The binder covers a mostly helical surface of SdhE, an FAD assembly factor from Francisella tularensis subsp. tularensis. Leucine, isoleucine and phenylalanine side chains form a greasy patch there, with a glutamate among them and lysines toward the edges. Every structure and outcome described here comes from computer prediction, and none has been measured.

Target sequence: MLIKNNDLIFSSVDKIKYSARRGMLELDIILAPYLNNCYMHEDLANKKLFVEFLTSEDSDMFDWLFKGVTPPQRYQQLIDKIIKEKKKFNQTKLK

Starting binder: SYEERMLAKIIDFLENEEGDKDLARKFKNYASDPEILRLGIIAFERFLESGEAEHLVIVIKLLVN

Predicted structure:
Amino acid sequence: MLIKNNDLIFSSVDKIKYSARRGMLELDIILAPYLNNCYMHEDLANKKLFVEFLTSEDSDMFDWLFKGVTPPQRYQQLIDKIIKEKKKFNQTKLK
Amino acid sequence: SYEERMLAKIIDFLENEEGDKDLARKFKNYASDPEILRLGIIAFERFLESGEAEHLVIVIKLLVN
């Protein structure tokens, strides 16, 4: 019995995508490339960090992602990766 | 069609209300992708309901930049 419920929960991309749905369209759009291309390949610690990040208020996430407000230190690398993946996705569509 | 009319309205808004002809041109080019057009229309519909353009402009910039 080595598999934990936490591991099973964080392995379901569909459940994480549902939890990532927000009331702001721009949040849904900027998160999608990370969710689609990166989340399943993150280690457990980074999966848990992303789930914790999703418990943030929409207004805080908006400020961090779009308004230049400095996020908590623990989220800074995650947020940089989310933004980078969105830019990479857009550049792929240009091709 | 509804999509063609809404695309024209979005372009007009970006050019004339926002005064950002470059963003309008980029969106027109990307809107050949049905998903980009769909998301732009949703954002524009929400703008029409709220009267607040900030979220529309951010969405359009996310889609084309």
């Amino acid at each position: 019995m080595l598999i934990k419920n936490n591991d099973l929960i964080f392995s379901s991309v569909d459940k994480i995508k549902y939890s990532a749905r927000r009331g702001m369209l721009e949040l849904d759009i900027i998160l999608a490339p990370y969710l689609n291309n990166c989340y399943m390949h993150e280690d457990l610690a980074n999966k848990k960090l992303f789930v914790e990040f999703l418990t943030s208020e929409d207004s805080d996430m908006f400020d961090w992602l779009f308004k230049g407000v400095t996020p908590p230190q623990r989220y800074q690398q995650l947020i940089d990766k989310i933004i980078k993946e969105k830019k990479k996705f857009n550049q792929t569509k240009l091709k | 069609s509804y999509e063609e009319r809404m695309l024209a309205k979005i372009i007009d808004f970006l050019e004339n209300e926002e005064g950002d002809k470059d963003l309008a041109r980029k969106f027109k080019n990307y809107a050949s992708d049905p998903e980009i057009l769909r998301l732009g229309i949703i954002a524009f519909e929400r703008f029409l309901e709220s009267g607040e353009a900030e979220h529309l402009v951010i969405v359009i910039k996310l889609l084309v930049n």

The binder's fourth helix lays Ile58, Val59 and Leu62 across the patch, while its His55 meets the target's Glu26. Elsewhere, binder Tyr30, Asp33 and Ile36 reach target Lys93 and Leu94. Each variant is built on the best design so far, called the reference, and compared with it.

## Variant 1: Asp33Ser/Val64Leu

With Asp33Ser/Val64Leu, predicted binding is essentially unchanged. In the binder's loop, serine gives up aspartate's salt bridge to target Lys93, while Leu64 in helix 4 only grazes target Asn90 and Leu94. The bridge seems dispensable here, though a new hydrogen bond from binder Tyr30 to the target backbone may compensate. The starting design remains the reference.

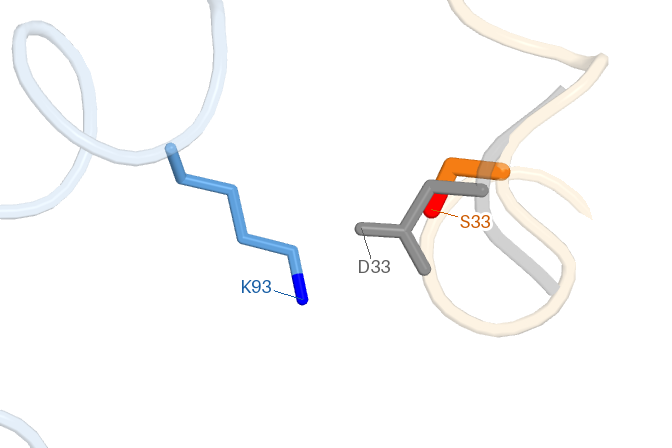
Asp33Ser is shown beside target Lys93, with the old side chain gray, the new one orange and target residues blue. The close-ups each come from a single predicted structure, whose polar contacts are dashed; the text goes by what most predictions agree on, which may be fewer bonds.

## Variant 2: Tyr30Phe/Ile58Arg

Tyr30Phe/Ile58Arg makes a far poorer predicted binder, with no reliable placement on the target. In the reference, Tyr30 of helix 2 rests on target Leu94, and Ile58 sits against target Glu26, Phe62 and Phe66. Forcing a long, charged side chain into that largely aromatic site may be costly, but the loss of tyrosine's hydroxyl could also contribute.

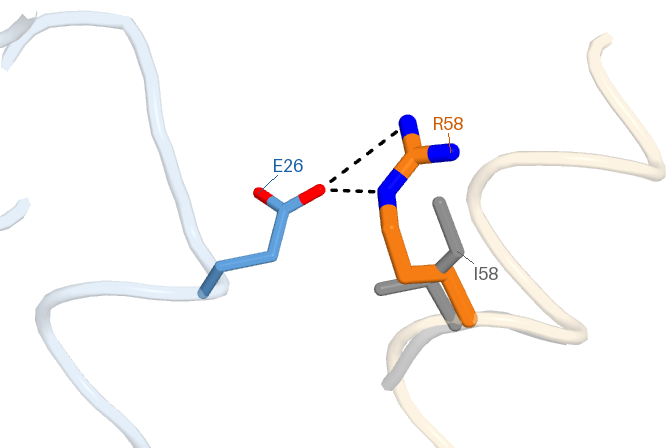
Ile58Arg appears with target Glu26, the old binder laid onto the new pose.

## Variant 3: Ile58Phe

Ile58Phe alone is computed to be strongly unfavorable. Isoleucine's fit against target Glu26, Phe62 and Phe66 gives way to an uncertain binding position. Since phenylalanine is also hydrophobic, the site probably selects for size and shape as well as greasiness.

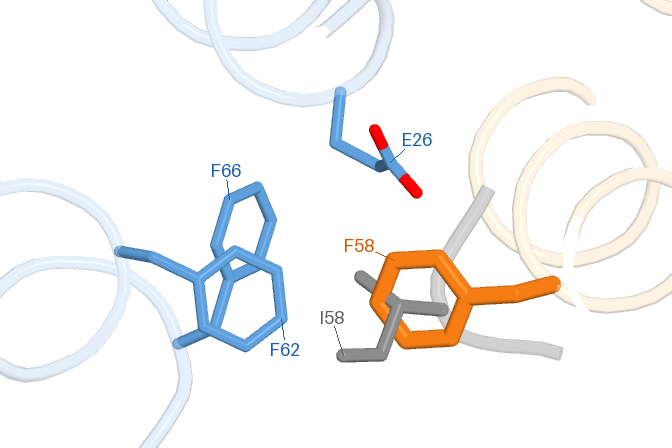
Ile58Phe is shown with target Glu26, Phe62 and Phe66.

## Variant 4: His55Arg

His55Arg greatly improves predicted binding. The helix 4 histidine lay against target Met24, Glu26 and Phe62 and hydrogen-bonded to Glu26. Arginine trades these contacts for a salt bridge to that glutamate, and binder Arg46 in helix 3 forms one too.

A carboxylate covered by a binder loses access to water, so a positive partner is valuable, and arginine holds its charge where histidine is mostly neutral. That plausibly outweighs the packing lost by binder Ile42 on target Leu25 and by binder Val59 on target Ile29. This variant becomes the reference.

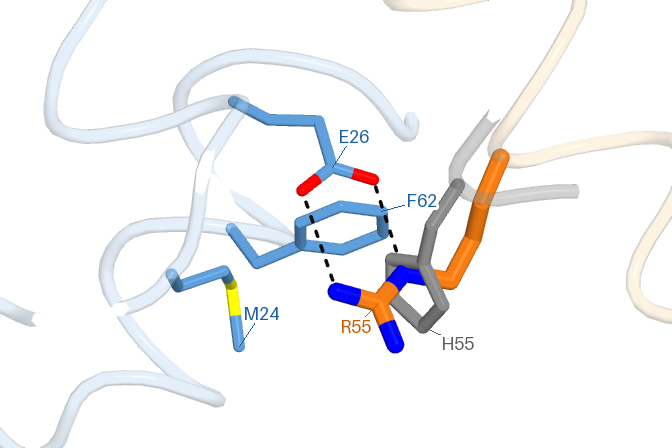
His55Arg is shown among target Met24, Glu26 and Phe62.

## Variant 5: Tyr30His/Arg55His

Predicted binding is sharply reduced by Tyr30His/Arg55His. Binder His55 recovers its former contacts, but target Glu26 loses its salt bridges to binder positions 55 and 46. Binder His30 still touches target Leu94 but lacks the contact with Lys93 that tyrosine makes in the reference. Undoing the arginine is a likely cause, although the two changes are not separated here.

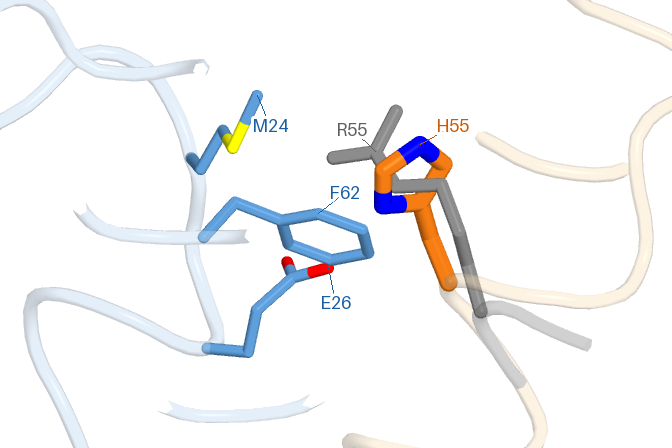
Arg55His appears with target Met24, Glu26 and Phe62.

## Variant 6: Arg55Trp

Arg55Trp yields a much poorer predicted binder, whose position on the target is unresolved. Tryptophan offers a broad surface but no charge to replace arginine's salt bridge with target Glu26, which suggests that size cannot stand in for charge.

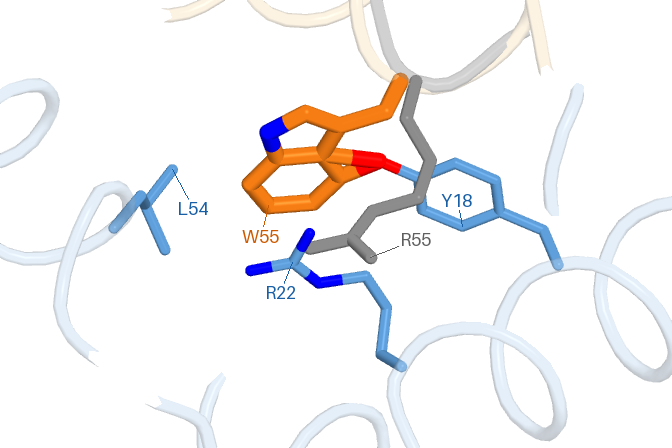
Arg55Trp is drawn with target Tyr18, Arg22 and Leu54, the old binder overlaid on the new pose.

## Variant 7: Arg46Ile/Ile58Lys

Together, Arg46Ile/Ile58Lys are computed to be highly unfavorable, and no convincing complex forms. The first change removes a salt bridge to target Glu26, and the second puts a charge where isoleucine met target Phe62 and Phe66. Either could be responsible.

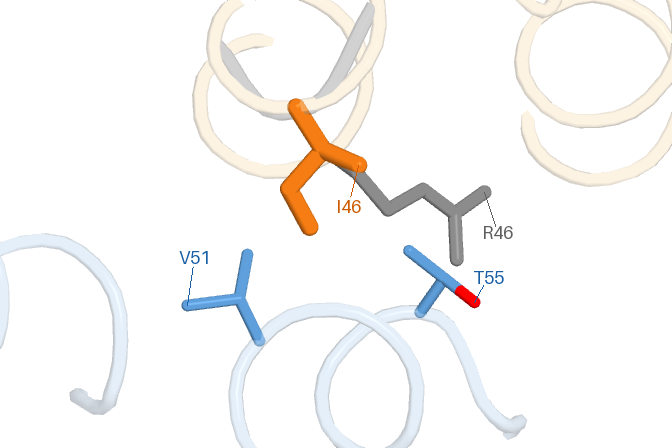
Arg46Ile is drawn with target Val51 and Thr55, the old binder superimposed on the new pose.

## Variant 8: Tyr30Arg

Tyr30Arg reduces predicted binding. Arginine still lies on target Leu94 but loses tyrosine's contact with Lys93, and the salt bridges from binder Asp33 to target Lys93 and from binder Arg46 to target Glu26 disappear. A positive side chain may be a worse neighbor for that lysine than an aromatic ring, which can rest along its hydrocarbon stem.

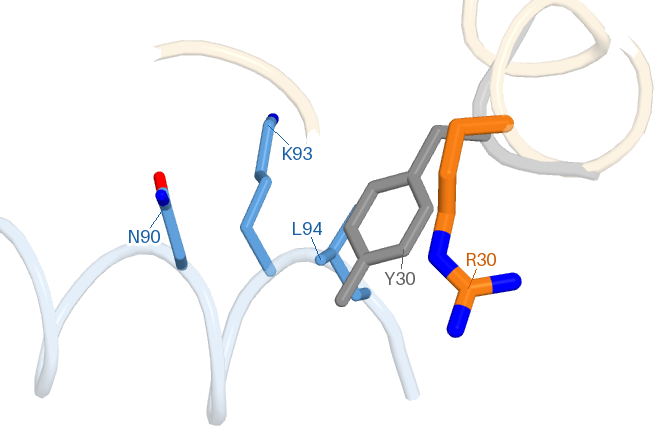
Tyr30Arg is shown near target Asn90, Lys93 and Leu94.

## Variant 9: Leu39Ile

After Leu39Ile, predicted binding is greatly reduced. This helix 3 residue keeps its contact with target Ile29 and even adds Leu25, so its own contacts do not explain the drop. Farther away, binder Arg46 loses its salt bridge and binder Asn65 its backbone hydrogen bond to target Asn90. Isoleucine branches closer to the backbone than leucine and may shift how the helix sits.

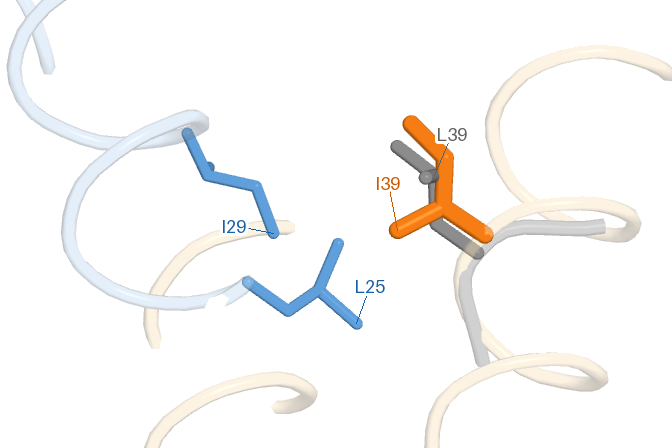
Leu39Ile appears beside target Leu25 and Ile29.

## Variant 10: Leu62Phe

The Leu62Phe variant is a far poorer predicted binder and cannot be placed with confidence. Binder Leu62 nestles among target Glu26, Ile29, Ile30, Phe66 and Lys86, while its backbone hydrogen-bonds to Lys86 and Asn90. A larger, rigid ring probably cannot fit such close surroundings.

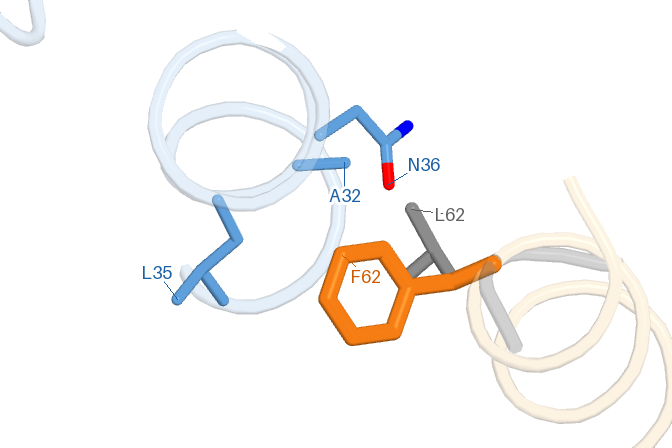
Leu62Phe is drawn with target Ala32, Leu35 and Asn36, the old binder laid onto the new pose.

## Variant 11: Ile58Met/Leu62Ile

Ile58Met/Leu62Ile is computed to be very unfavorable, leaving the binding position in doubt. Both original residues press on target Glu26 and Phe66. Their replacements are hydrophobic and similar in size, so methionine's flexibility or isoleucine's branching may spoil the fit, though neither can be singled out.

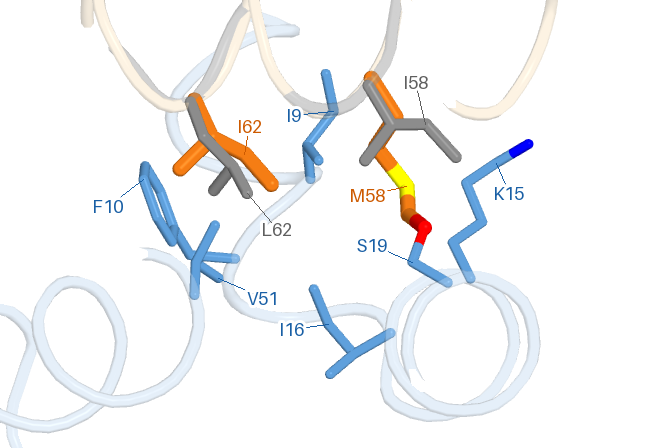
Leu62Ile and Ile58Met are drawn with target Ile9, Phe10, Lys15, Ile16, Ser19 and Val51, the old binder overlaid on the new pose.

## Variant 12: Asp33Gln

Asp33Gln gives a better predicted binder. The loop residue exchanges its salt bridge with target Lys93 for glancing contact with Lys93 and Leu94. Meanwhile, binder Arg46 leaves target Glu26 to hydrogen-bond with the backbone of target Gly23. These contacts offer no clear reason for the gain, but they suggest that neither lost bridge is essential. Gln33 joins Arg55 in the reference.

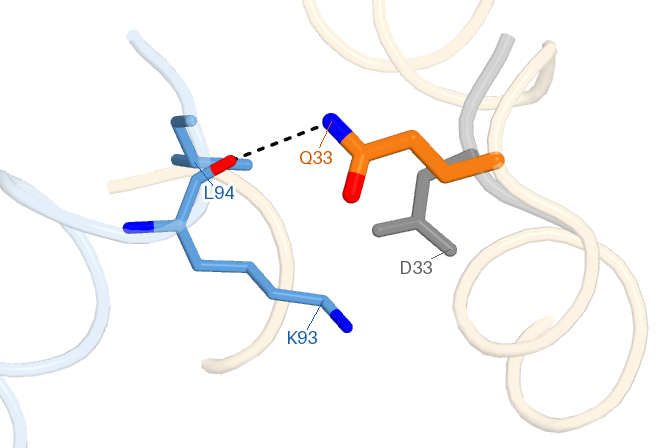
Asp33Gln is shown with target Lys93 and Leu94.

## Variant 13: Arg46Leu

With Arg46Leu, predicted binding is severely reduced, and no dependable pose remains. Leucine's side chain cannot donate the hydrogen bond that arginine made to the backbone of target Gly23. This binder position appears to need a long polar side chain, even though its partner on the target varies.

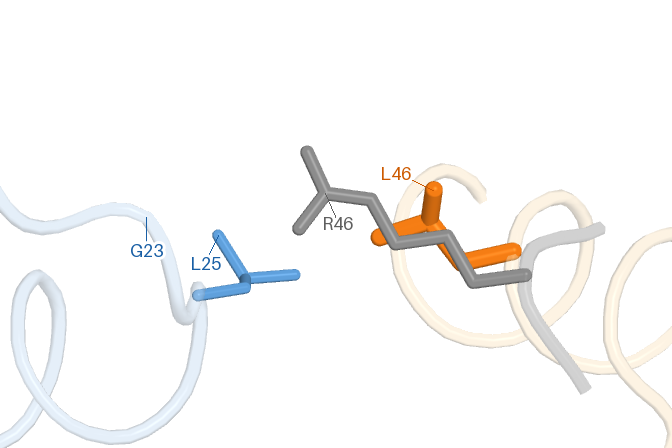
Arg46Leu appears with target Gly23 and Leu25.

## Variant 14: Arg55His

Arg55His, this time alone, is computed to be strongly unfavorable. Arginine both lay against target Glu26 and paired with its charge, whereas with histidine the binder's placement becomes uncertain. This supports the inference that a full positive charge matters here.

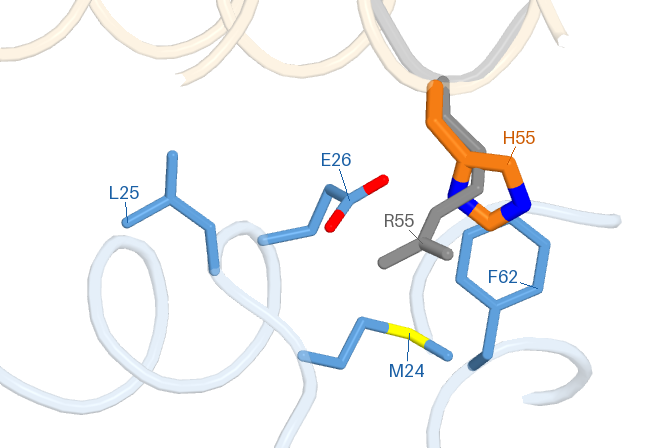
Arg55His is shown with target Met24, Leu25, Glu26 and Phe62.

## Variant 15: Leu56Phe

Leu56Phe makes a poorer predicted binder. Neither side chain at this helix 4 position consistently touches the target. Binder Tyr30 and Ser32 gain hydrogen bonds to the target, while binder Arg46 loses its bond to target Gly23. The effect is presumably indirect, perhaps through packing within the binder.

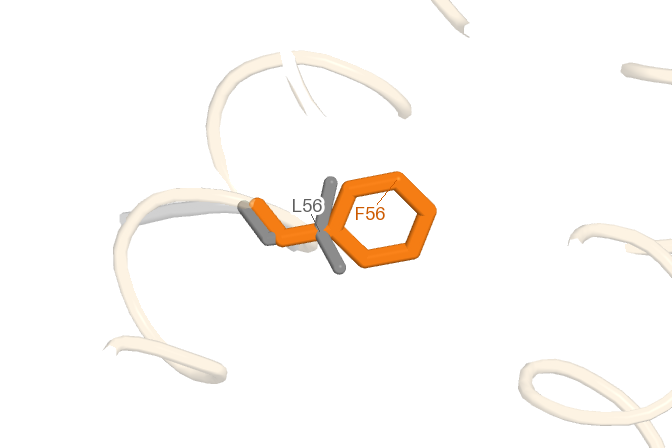
Leu56Phe is shown with no target residue close enough to draw.

## Variant 16: Ser32Gly/Gln33Asp

Ser32Gly/Gln33Asp slightly improves predicted binding. Binder Asp33 restores the salt bridge to target Lys93, and binder Ile36 settles against the same lysine. Position 32 makes no lasting target contact before or after. Because aspartate fared worse than glutamine next to serine, glycine's backbone freedom may help the loop accommodate it, but glycine is never tested alone. Both changes are kept.

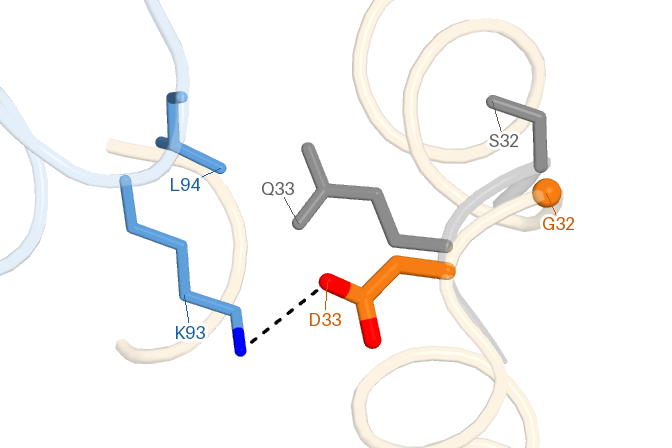
Gln33Asp and Ser32Gly are shown with target Lys93 and Leu94.

## What this surface asks of a binder

Variant 16 is the best design overall and a far better predicted binder than the start, with a confidently modelled interface. It differs from the start only by Ser32Gly/His55Arg.

Final binder: SYEERMLAKIIDFLENEEGDKDLARKFKNYAGDPEILRLGIIAFERFLESGEAERLVIVIKLLVN

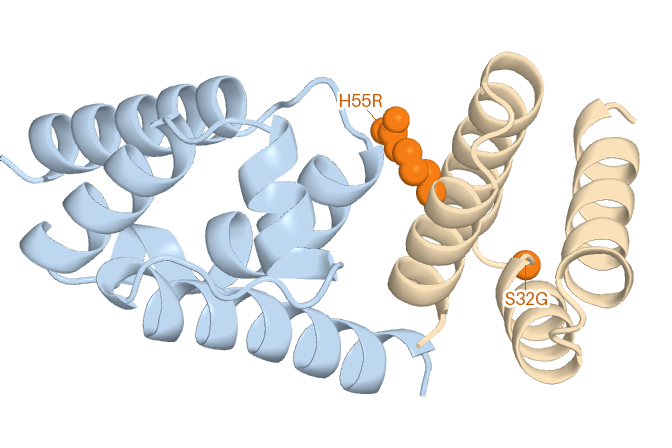
The final complex shows the target in pale blue and the binder in pale orange, with side chains that differ from the start as orange spheres.

The predictions favor a closely fitted aliphatic center: binder Ile58 against target Phe62 and Phe66, binder Leu62 among target Ile29, Ile30 and Phe66, and binder Leu39 on target Ile29. They also favor arginine at binder position 55 to pair with target Glu26, and keeping binder Arg46, although it has no steady contact in the final model. Binder Ile42 and Val59 cover target Leu25, and binder Glu54 pairs with target Lys67, but these positions are never varied.

At the edge, the predictions prefer binder Tyr30 on target Leu94, while the loop near target Lys93 accepts several polar residues. They argue against neutral replacements for either arginine, a positive charge at position 30, and phenylalanine at 56, 58 or 62. Near the center, even swapping leucine for isoleucine can carry a large predicted cost.